Researcher: The target is a DUF771 domain-containing protein, with this sequence: MIELLNLDVLNNIIDSRILMNSPQNKEDELTAWWDIEDLKRECKKGNQWCIDMLNYPPFKNELTKLKIVYYPKHNREGYSMVAKQMKQWLIENHSIIRESASIFRTS

The starting minibinder is: PSEEEKRQIRKIFSGIYKQMRATIKAILRPIDDDLRIYRSMAKNLGSKGAAAMAAALQAKKDGHLDTFVANLRETHKLERAALQ

Folding the sequences together gives this model.
Amino acid sequence: MIELLNLDVLNNIIDSRILMNSPQNKEDELTAWWDIEDLKRECKKGNQWCIDMLNYPPFKNELTKLKIVYYPKHNREGYSMVAKQMKQWLIENHSIIRESASIFRTS
Amino acid sequence: PSEEEKRQIRKIFSGIYKQMRATIKAILRPIDDDLRIYRSMAKNLGSKGAAAMAAALQAKKDGHLDTFVANLRETHKLERAALQ
């Protein structure tokens, strides 16, 4: 029986294929924490874009409430994120982030 | 739906998102204009009343942004359903 295909089903299939490709490298690549450079790499966006996204009030409120992102209190501090949960949040909210970008970008 | 039908559905929803973004920008513009004024007064004149007004306007802006994100999430659910 052929399953109905949609984007959510396709994403789940892709995740299963990732497990086949990188069992050992997955362990080596996992970190408990992301900084802003990790976020830039994951989003393939520049530094300011990532900062604007993290500080966009609907996202900041949600990411703080879920304890995924820890916002710096001082200029010397960087952003700290729970890596696994942040990656999942980005996947779940990919479309919302794309459609919000012209609203949260400073430039 | 066929691949052509999916393309047409995505095009329709792209227009909807564009309209939603234009609407929120129009709502925020007067709020942002007022925020600039009240924040300048609070900073440069030490006005506690202006600081309170800026805080109220920021809360209003944040409420509109929360509604916009909620509406985006609902609209994406509709798009996903239409593409099935």
């Amino acid at each position: 029986m052929i399953e109905l295909l949609n984007l959510d089903v396709l994403n789940n299939i892709i995740d299963s294929r990732i497990l086949m490709n990188s069992p050992q490298n997955k362990e080596d690549e996992l970190t408990a924490w992301w900084d802003i450079e990790d976020l830039k790499r994951e989003c393939k966006k520049g530094n300011q874009w990532c900062i604007d996204m993290l500080n966009y009030p609907p996202f900041k409120n949600e990411l703080t409430k879920l304890k995924i992102v820890y916002y710096p209190k001082h200029n010397r501090e960087g952003y700290s994120m729970v890596a696994k949960q942040m990656k999942q949040w980005l996947i779940e909210n990919h479309s919302i982030i794309r459609e919000s970008a012209s609203i949260f970008r400073t430039s | 739906p066929s691949e052509e039908e999916k393309r047409q559905i995505r095009k329709i929803f792209s227009g909807i998102y564009k309209q939603m973004r234009a609407t929120i920008k129009a709502i925020l513009r007067p709020i942002d204009d007022d925020l600039r004024i009240y924040r300048s007064m609070a900073k440069n004149l030490g006005s506690k009343g202006a600081a309170a007004m800026a805080a109220a306007l920021q809360a209003k802006k944040d409420g509109h942004l929360d509604t916009f994100v909620a509406n985006l999430r609902e609209t994406h659910k509709l798009e996903r359903a239409a593409l099935q």

Modeller: Every structure and binding outcome discussed here is computed, not measured.

Researcher: What does T23D, in the binder's first helix, do in round one?

Modeller: It is predicted to strengthen binding, so D23 enters the running best. Neither threonine nor aspartate makes steady contact with the target here, which leaves the gain unexplained by contacts.

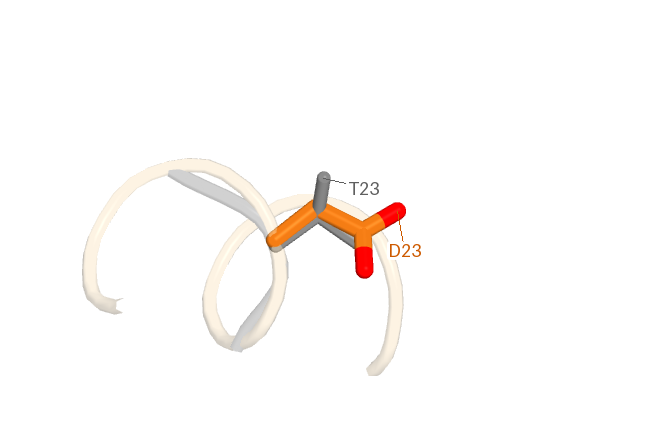
T23D, with no target residue near enough to draw; close-ups show old side chains in gray, new ones in orange and target residues in blue. Here and below, any dashes link polar atoms that lie close in one sampled model; the text counts only contacts that most of the models share.

Researcher: Round two adds R21T, D62F and V69S to that design. What happens?

Modeller: This variant is predicted to bind worse and is dropped. In the first helix, R21 forms a salt bridge with target E99, whereas threonine only grazes E99, S102 and I103. In the second, F62 rests on target P57 as the aspartate does, while S69 keeps valine's contact with target P58 but loses Y56. The lost charge pair and the reduced nonpolar packing could each contribute.

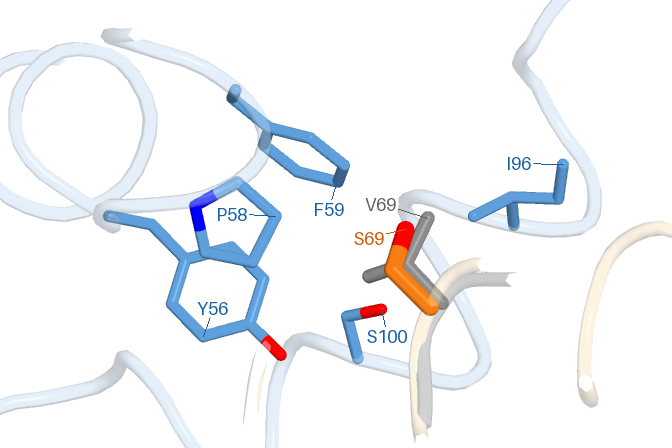
V69S near target Y56, P58, F59, I96 and S100.

Researcher: What about Y17G with R73G?

Modeller: The pair is predicted to weaken binding greatly, and the model cannot place the binder reliably. In the running best, Y17 lies against target E99, while R73 forms a salt bridge with target E62, hydrogen-bonds to N93 and packs against I96. Glycine has no side chain to do any of that, and it also tends to destabilize helices.

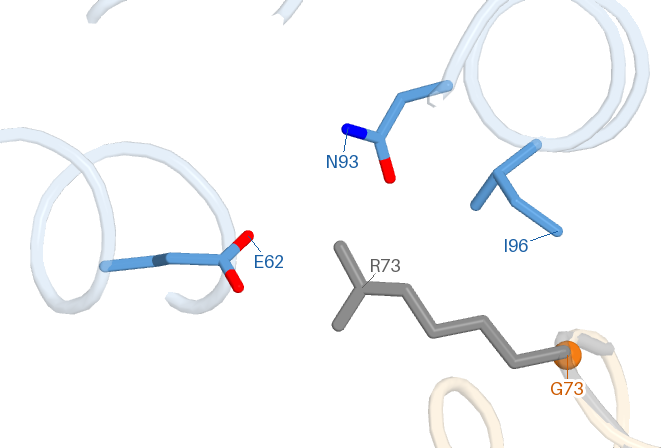
R73G overlaid on the earlier pose, with target E62, N93 and I96.

Researcher: Round four combines D66P, V69G and L72I, all in the second helix.

Modeller: It underperforms badly in silico, with no trustworthy placement. Binder D66 only brushes target P58 and N61, but proline there could disrupt the helix. Glycine removes the side chain that meets target Y56 and P58, and isoleucine moves the branch point of L72, which sits against target I96 and E99. These effects cannot be separated.

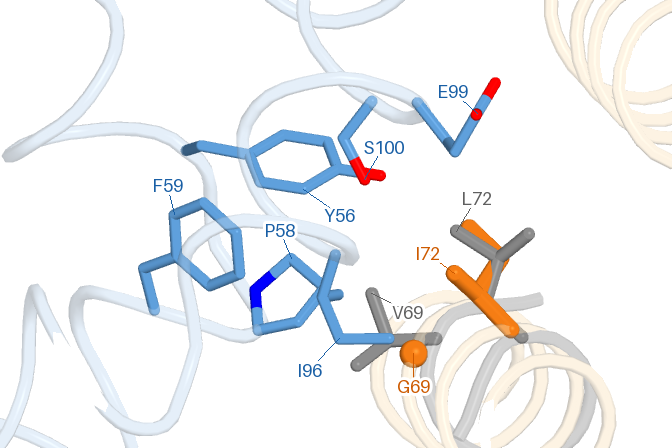
V69G and L72I on the earlier pose, near target Y56, P58, I96 and E99.

Researcher: How do R21K, L72H and H76Q fare?

Modeller: By the model, that design is much less likely to bind, and its position is uncertain. Lysine keeps the charge that R21 offers target E99, though with a different reach. Histidine puts a polar ring where L72 meets target I96, and glutamine replaces the H76 ring that rests on target S95 and I96. Poorer packing around I96 is one plausible cause.

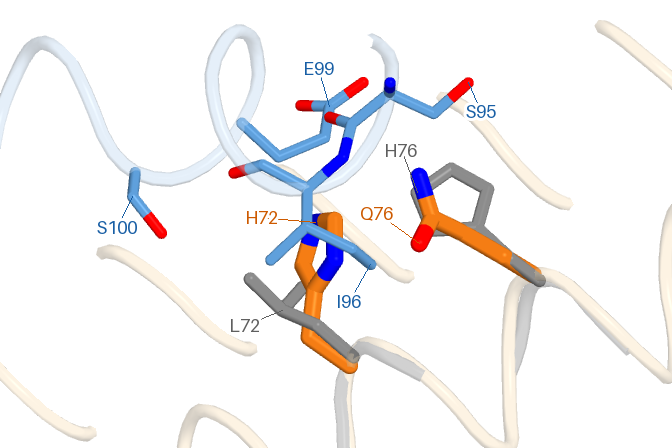
L72H and H76Q on the earlier pose, beside target S95, I96, E99 and S100.

Researcher: Round six changes the first helix with Y17R, R21W and I24W.

Modeller: Predicted binding is far worse, and no dependable complex emerges. Binder Y17 and R21 both engage target E99, while I24 packs against target I103. Arginine at 17 could in principle replace the charge lost at 21, but the bulky tryptophans may crowd the target's helix.

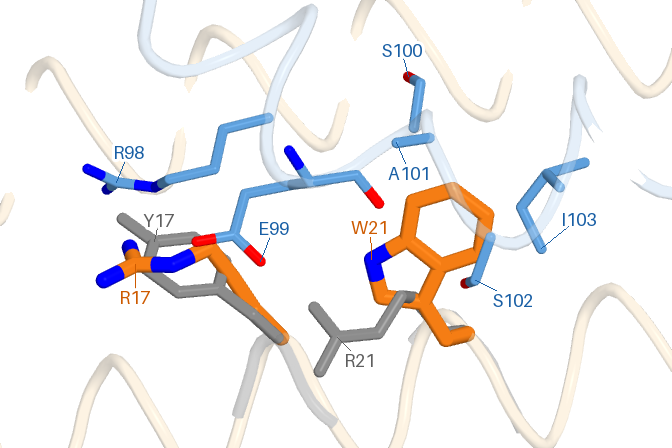
R21W and Y17R on the earlier pose, alongside target residues R98 to I103.

Researcher: And L28E by itself?

Modeller: That is predicted to weaken binding severely. Binder L28, in the first helix, only just reaches target I103, yet with glutamate the model finds no convincing arrangement. So light a contact hardly explains the loss. Perhaps a charge is unwelcome beside nonpolar I103, or the leucine supports the binder's own fold.

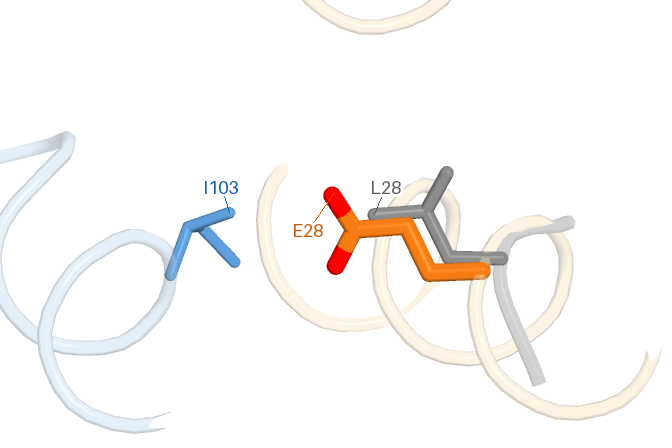
L28E on the earlier pose, next to target I103.

Researcher: Round eight pairs L65Q with R73H.

Modeller: The variant is predicted to bind much worse, with its docking unresolved. Binder L65 covers target Y56, P57 and P58, a patch of rings that suits a nonpolar side chain more than glutamine's amide. Histidine is shorter than R73 and mostly uncharged, so it probably cannot preserve the salt bridge to target E62. Either mutation could be responsible.

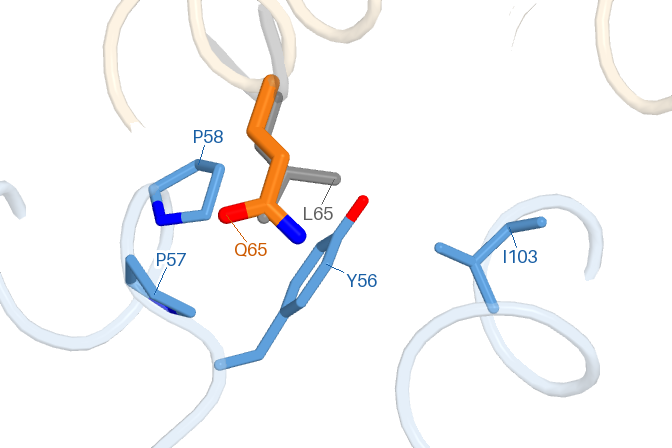
L65Q on the earlier pose, with target Y56, P57, P58 and I103.

Researcher: What comes of D66E, L72N and R73K?

Modeller: They underperform by a wide margin in silico, leaving no reliable binding geometry. Glutamate lengthens an acid that has little contact with the target, and asparagine brings a polar group to the spot where L72 meets target I96. Lysine retains R73's charge but lacks its broad guanidinium group, so may struggle to engage target E62 and N93 together. This round cannot tell us whether lysine alone would do.

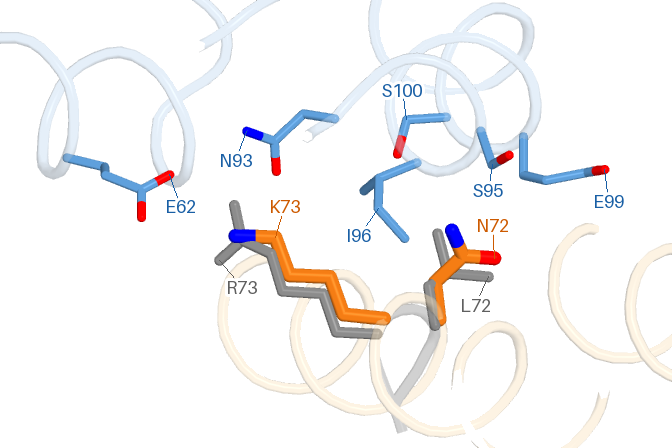
R73K and L72N on the earlier pose, near target E62, N93, I96 and E99.

Researcher: Round ten is R73W alone.

Modeller: The model makes it far less likely to bind and cannot settle on a placement. This isolates binder position 73. Tryptophan offers plenty of surface for target I96 but no positive charge for E62, and its rigid rings may fit poorly beside N93. I infer that arginine's combination of reach, charge and hydrogen bonding matters.

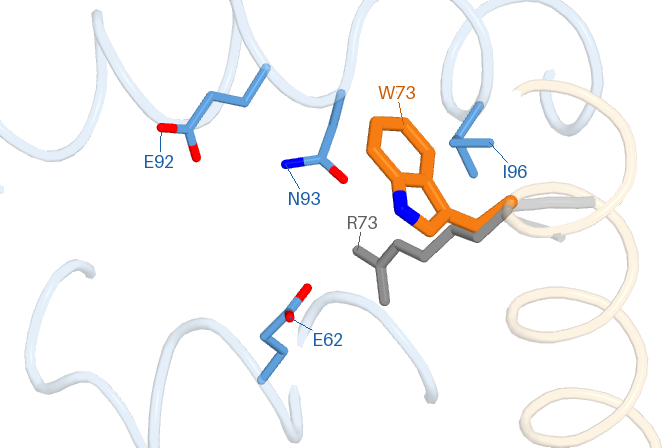
R73W on the earlier pose, among target E62, E92, N93 and I96.

Researcher: What about F68H and L72V together?

Modeller: They are predicted to weaken binding sharply, and the resulting pose is doubtful. In the running best, the second helix presses F68 against target S100 and I103, and L72 against I96 and E99. Histidine is smaller and more polar than phenylalanine, and valine is shorter than leucine, so both may thin out the nonpolar packing.

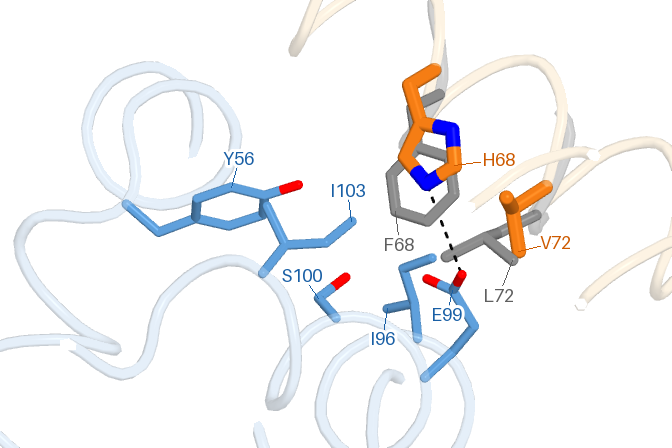
F68H and L72V with target Y56, I96, E99, S100 and I103.

Researcher: Round twelve swaps one ring for another, H76F.

Modeller: It is predicted to bind far worse, with no credible docking. Binder H76 lies against target S95 and I96. Phenylalanine is larger and lacks the ring nitrogens, so this site may need histidine's particular size and polarity. The contacts show no hydrogen bond from H76, which keeps that explanation tentative.

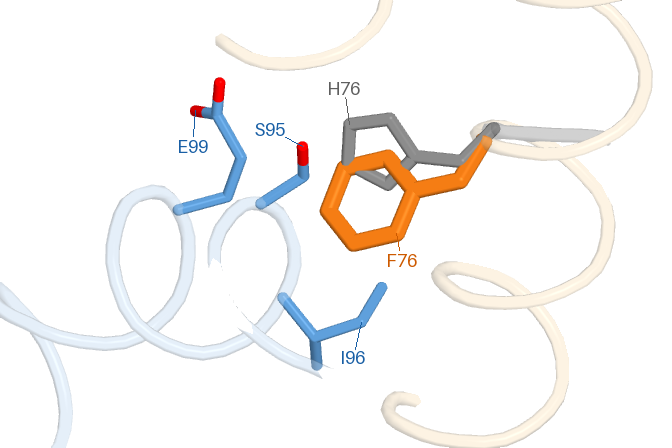
H76F on the earlier pose, by target S95, I96 and E99.

Researcher: How does V69M do?

Modeller: It underperforms heavily in silico, and the binder shifts. Valine packs against target Y56 and P58, whereas methionine meets F59 and E62. Binder D62 and L65 now touch target N61, and D66 hydrogen-bonds to it, but binder I24 loses target I103, and K25 loses both S102 and I103. The longer side chain seems to move the binder at the expense of its first helix's contacts.

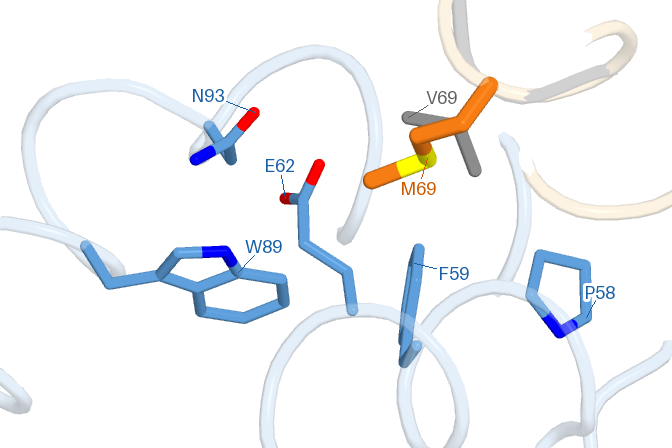
V69M with the old binder laid onto the new pose, near target P58, F59, E62, W89 and N93.

Researcher: Round fourteen brings K61L, L65A and R73N.

Modeller: That design is much less likely to bind, by the model, which leaves its orientation undetermined. Binder K61 has no lasting target contact to lose. Alanine, however, is probably too small to cover target Y56, P57 and P58 as L65 does, and short, neutral asparagine cannot reproduce R73's salt bridge with target E62.

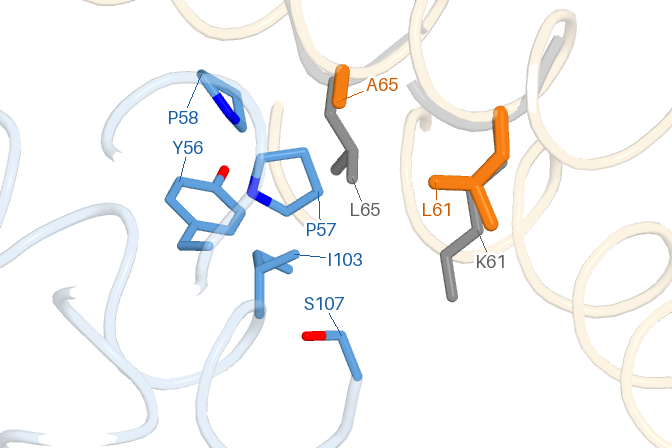
L65A and K61L on the earlier pose, with target Y56, P57, P58, I103 and S107.

Researcher: And K25D with L72P?

Modeller: Binding is predicted to weaken drastically, and no well-defined complex forms. The long side chain of binder K25 lies along target S102 and I103, where aspartate would be shorter and oppositely charged. Proline gives up L72's reach toward target I96 and E99 and may kink the second helix. The running best still carries only T23D.

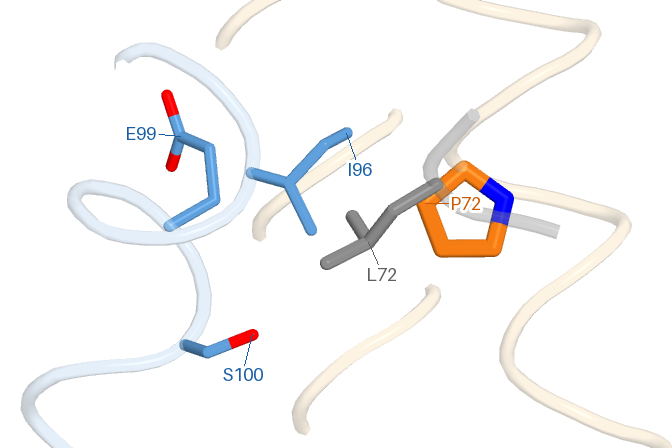
L72P on the earlier pose, facing target I96, E99 and S100.

Researcher: Round sixteen is D62N with K77R.

Modeller: This pair outperforms the running best in silico, and both mutations are carried forward. Binder N62 rests on target P57 just as aspartate does, and neither lysine nor arginine at 77 holds a steady target contact. A neutral amide may sit more comfortably against proline, but the unchanged contacts neither explain the gain nor assign it to one mutation.

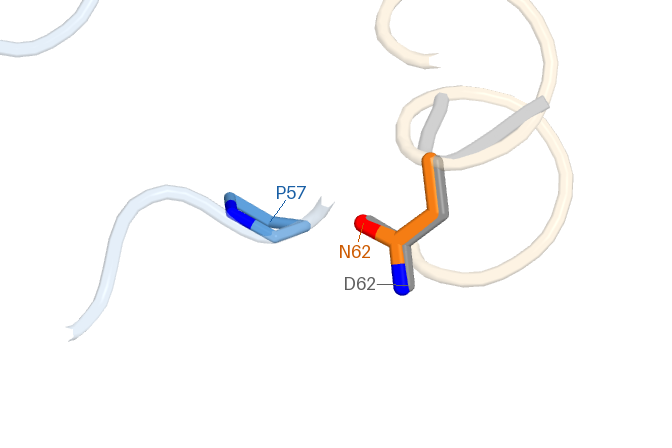
D62N beside target P57.

Researcher: What happens on adding A52E, D66M and E74A?

Modeller: The design is predicted to bind better and becomes the running best. Binder positions 52 and 74 make no steady target contact before or after. At 66, aspartate merely skims target P58, while methionine packs against both P58 and N61. A flexible nonpolar chain plausibly suits that surface, although the gain belongs to the three mutations together.

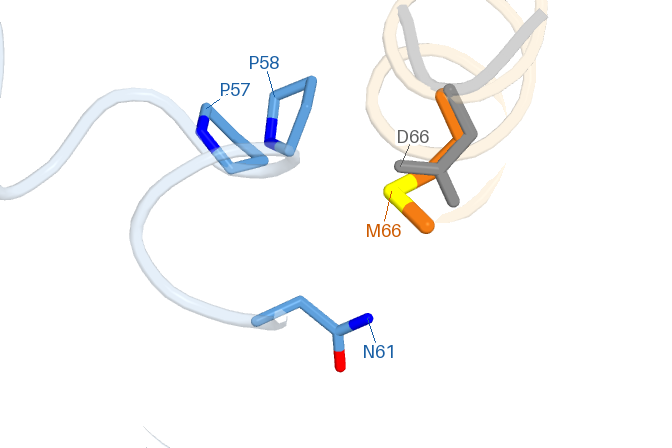
D66M with target P57, P58 and N61.

Researcher: Round eighteen makes N62Q, F68Y and R73E in that design.

Modeller: It is predicted to bind far worse, and the model has little confidence in where it sits. Glutamine lengthens the binder side chain on target P57, and tyrosine adds a hydroxyl to the ring against target I103. Glutamate at 73 would face target E62 with a like charge, turning attraction into repulsion. That is a likely cause, though it is not isolated.

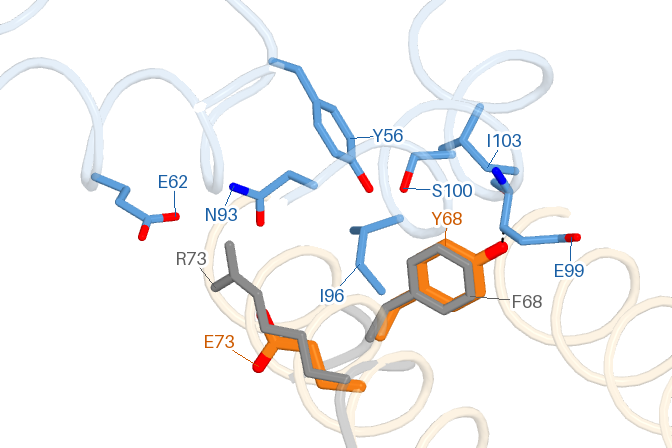
F68Y and R73E near target Y56, E62, N93, I96 and I103.

Researcher: What about L65I with M66Y?

Modeller: They underperform greatly in silico and are not kept. Binder I65 retains target Y56 and P58 but loses P57. Y66 keeps methionine's contacts with target P58 and N61, adds packing on P57 and hydrogen-bonds to its backbone. The contacts alone don't explain so large a loss, though isoleucine's branching or tyrosine's bulk may strain the fit.

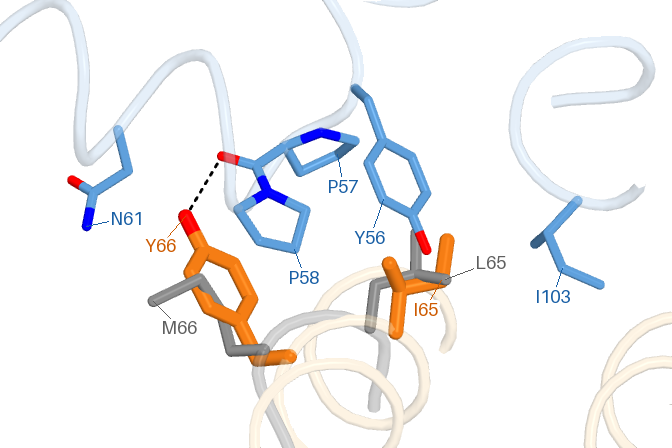
M66Y and L65I with target Y56, P57, P58, N61 and I103.

Researcher: Which design comes out best overall?

Modeller: The one from round seventeen, carrying T23D, A52E, D62N, D66M, E74A and K77R. It is predicted to bind far better than the start, with a confidently modelled interface. Its sequence is: PSEEEKRQIRKIFSGIYKQMRADIKAILRPIDDDLRIYRSMAKNLGSKGAAEMAAALQAKKNGHLMTFVANLRATHRLERAALQ

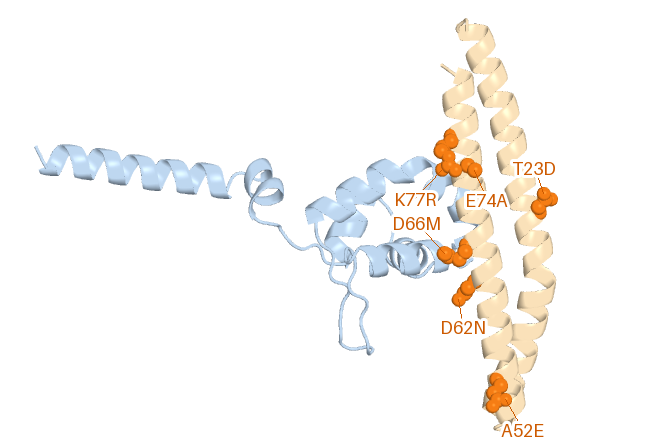
The final complex, with the target pale blue, the binder pale orange and side chains that differ from the start as orange spheres.

Researcher: So what does this target want from a binder?

Modeller: The predictions favor nonpolar side chains of closely matched size over the target's loop residue Y56 and neighboring P57 and P58. Binder L65, compact V69 and M66 supply them, with M66 also reaching target N61 and neutral N62 resting on P57.

Along the target's helical stretch from S95 to I103, they favor binder H76 on S95 and I96, L72 on I96 and E99, Y17 on E99, and I24 and F68 on I103. Binder K25 also packs there and hydrogen-bonds to target S102. Arginine is favored at binder position 73, linking target E62, N93 and I96. Binder R21 remains, but its starting salt bridge is absent from the final interface.

The clearest things to avoid, each isolated in the predictions, are glutamate at binder position 28, methionine at 69, tryptophan at 73 and phenylalanine at 76. Combined mutations also argue, less directly, against glycine or proline in the contacting helices, against shortened or polar side chains at 65, 68 and 72, and against an acid facing target E62.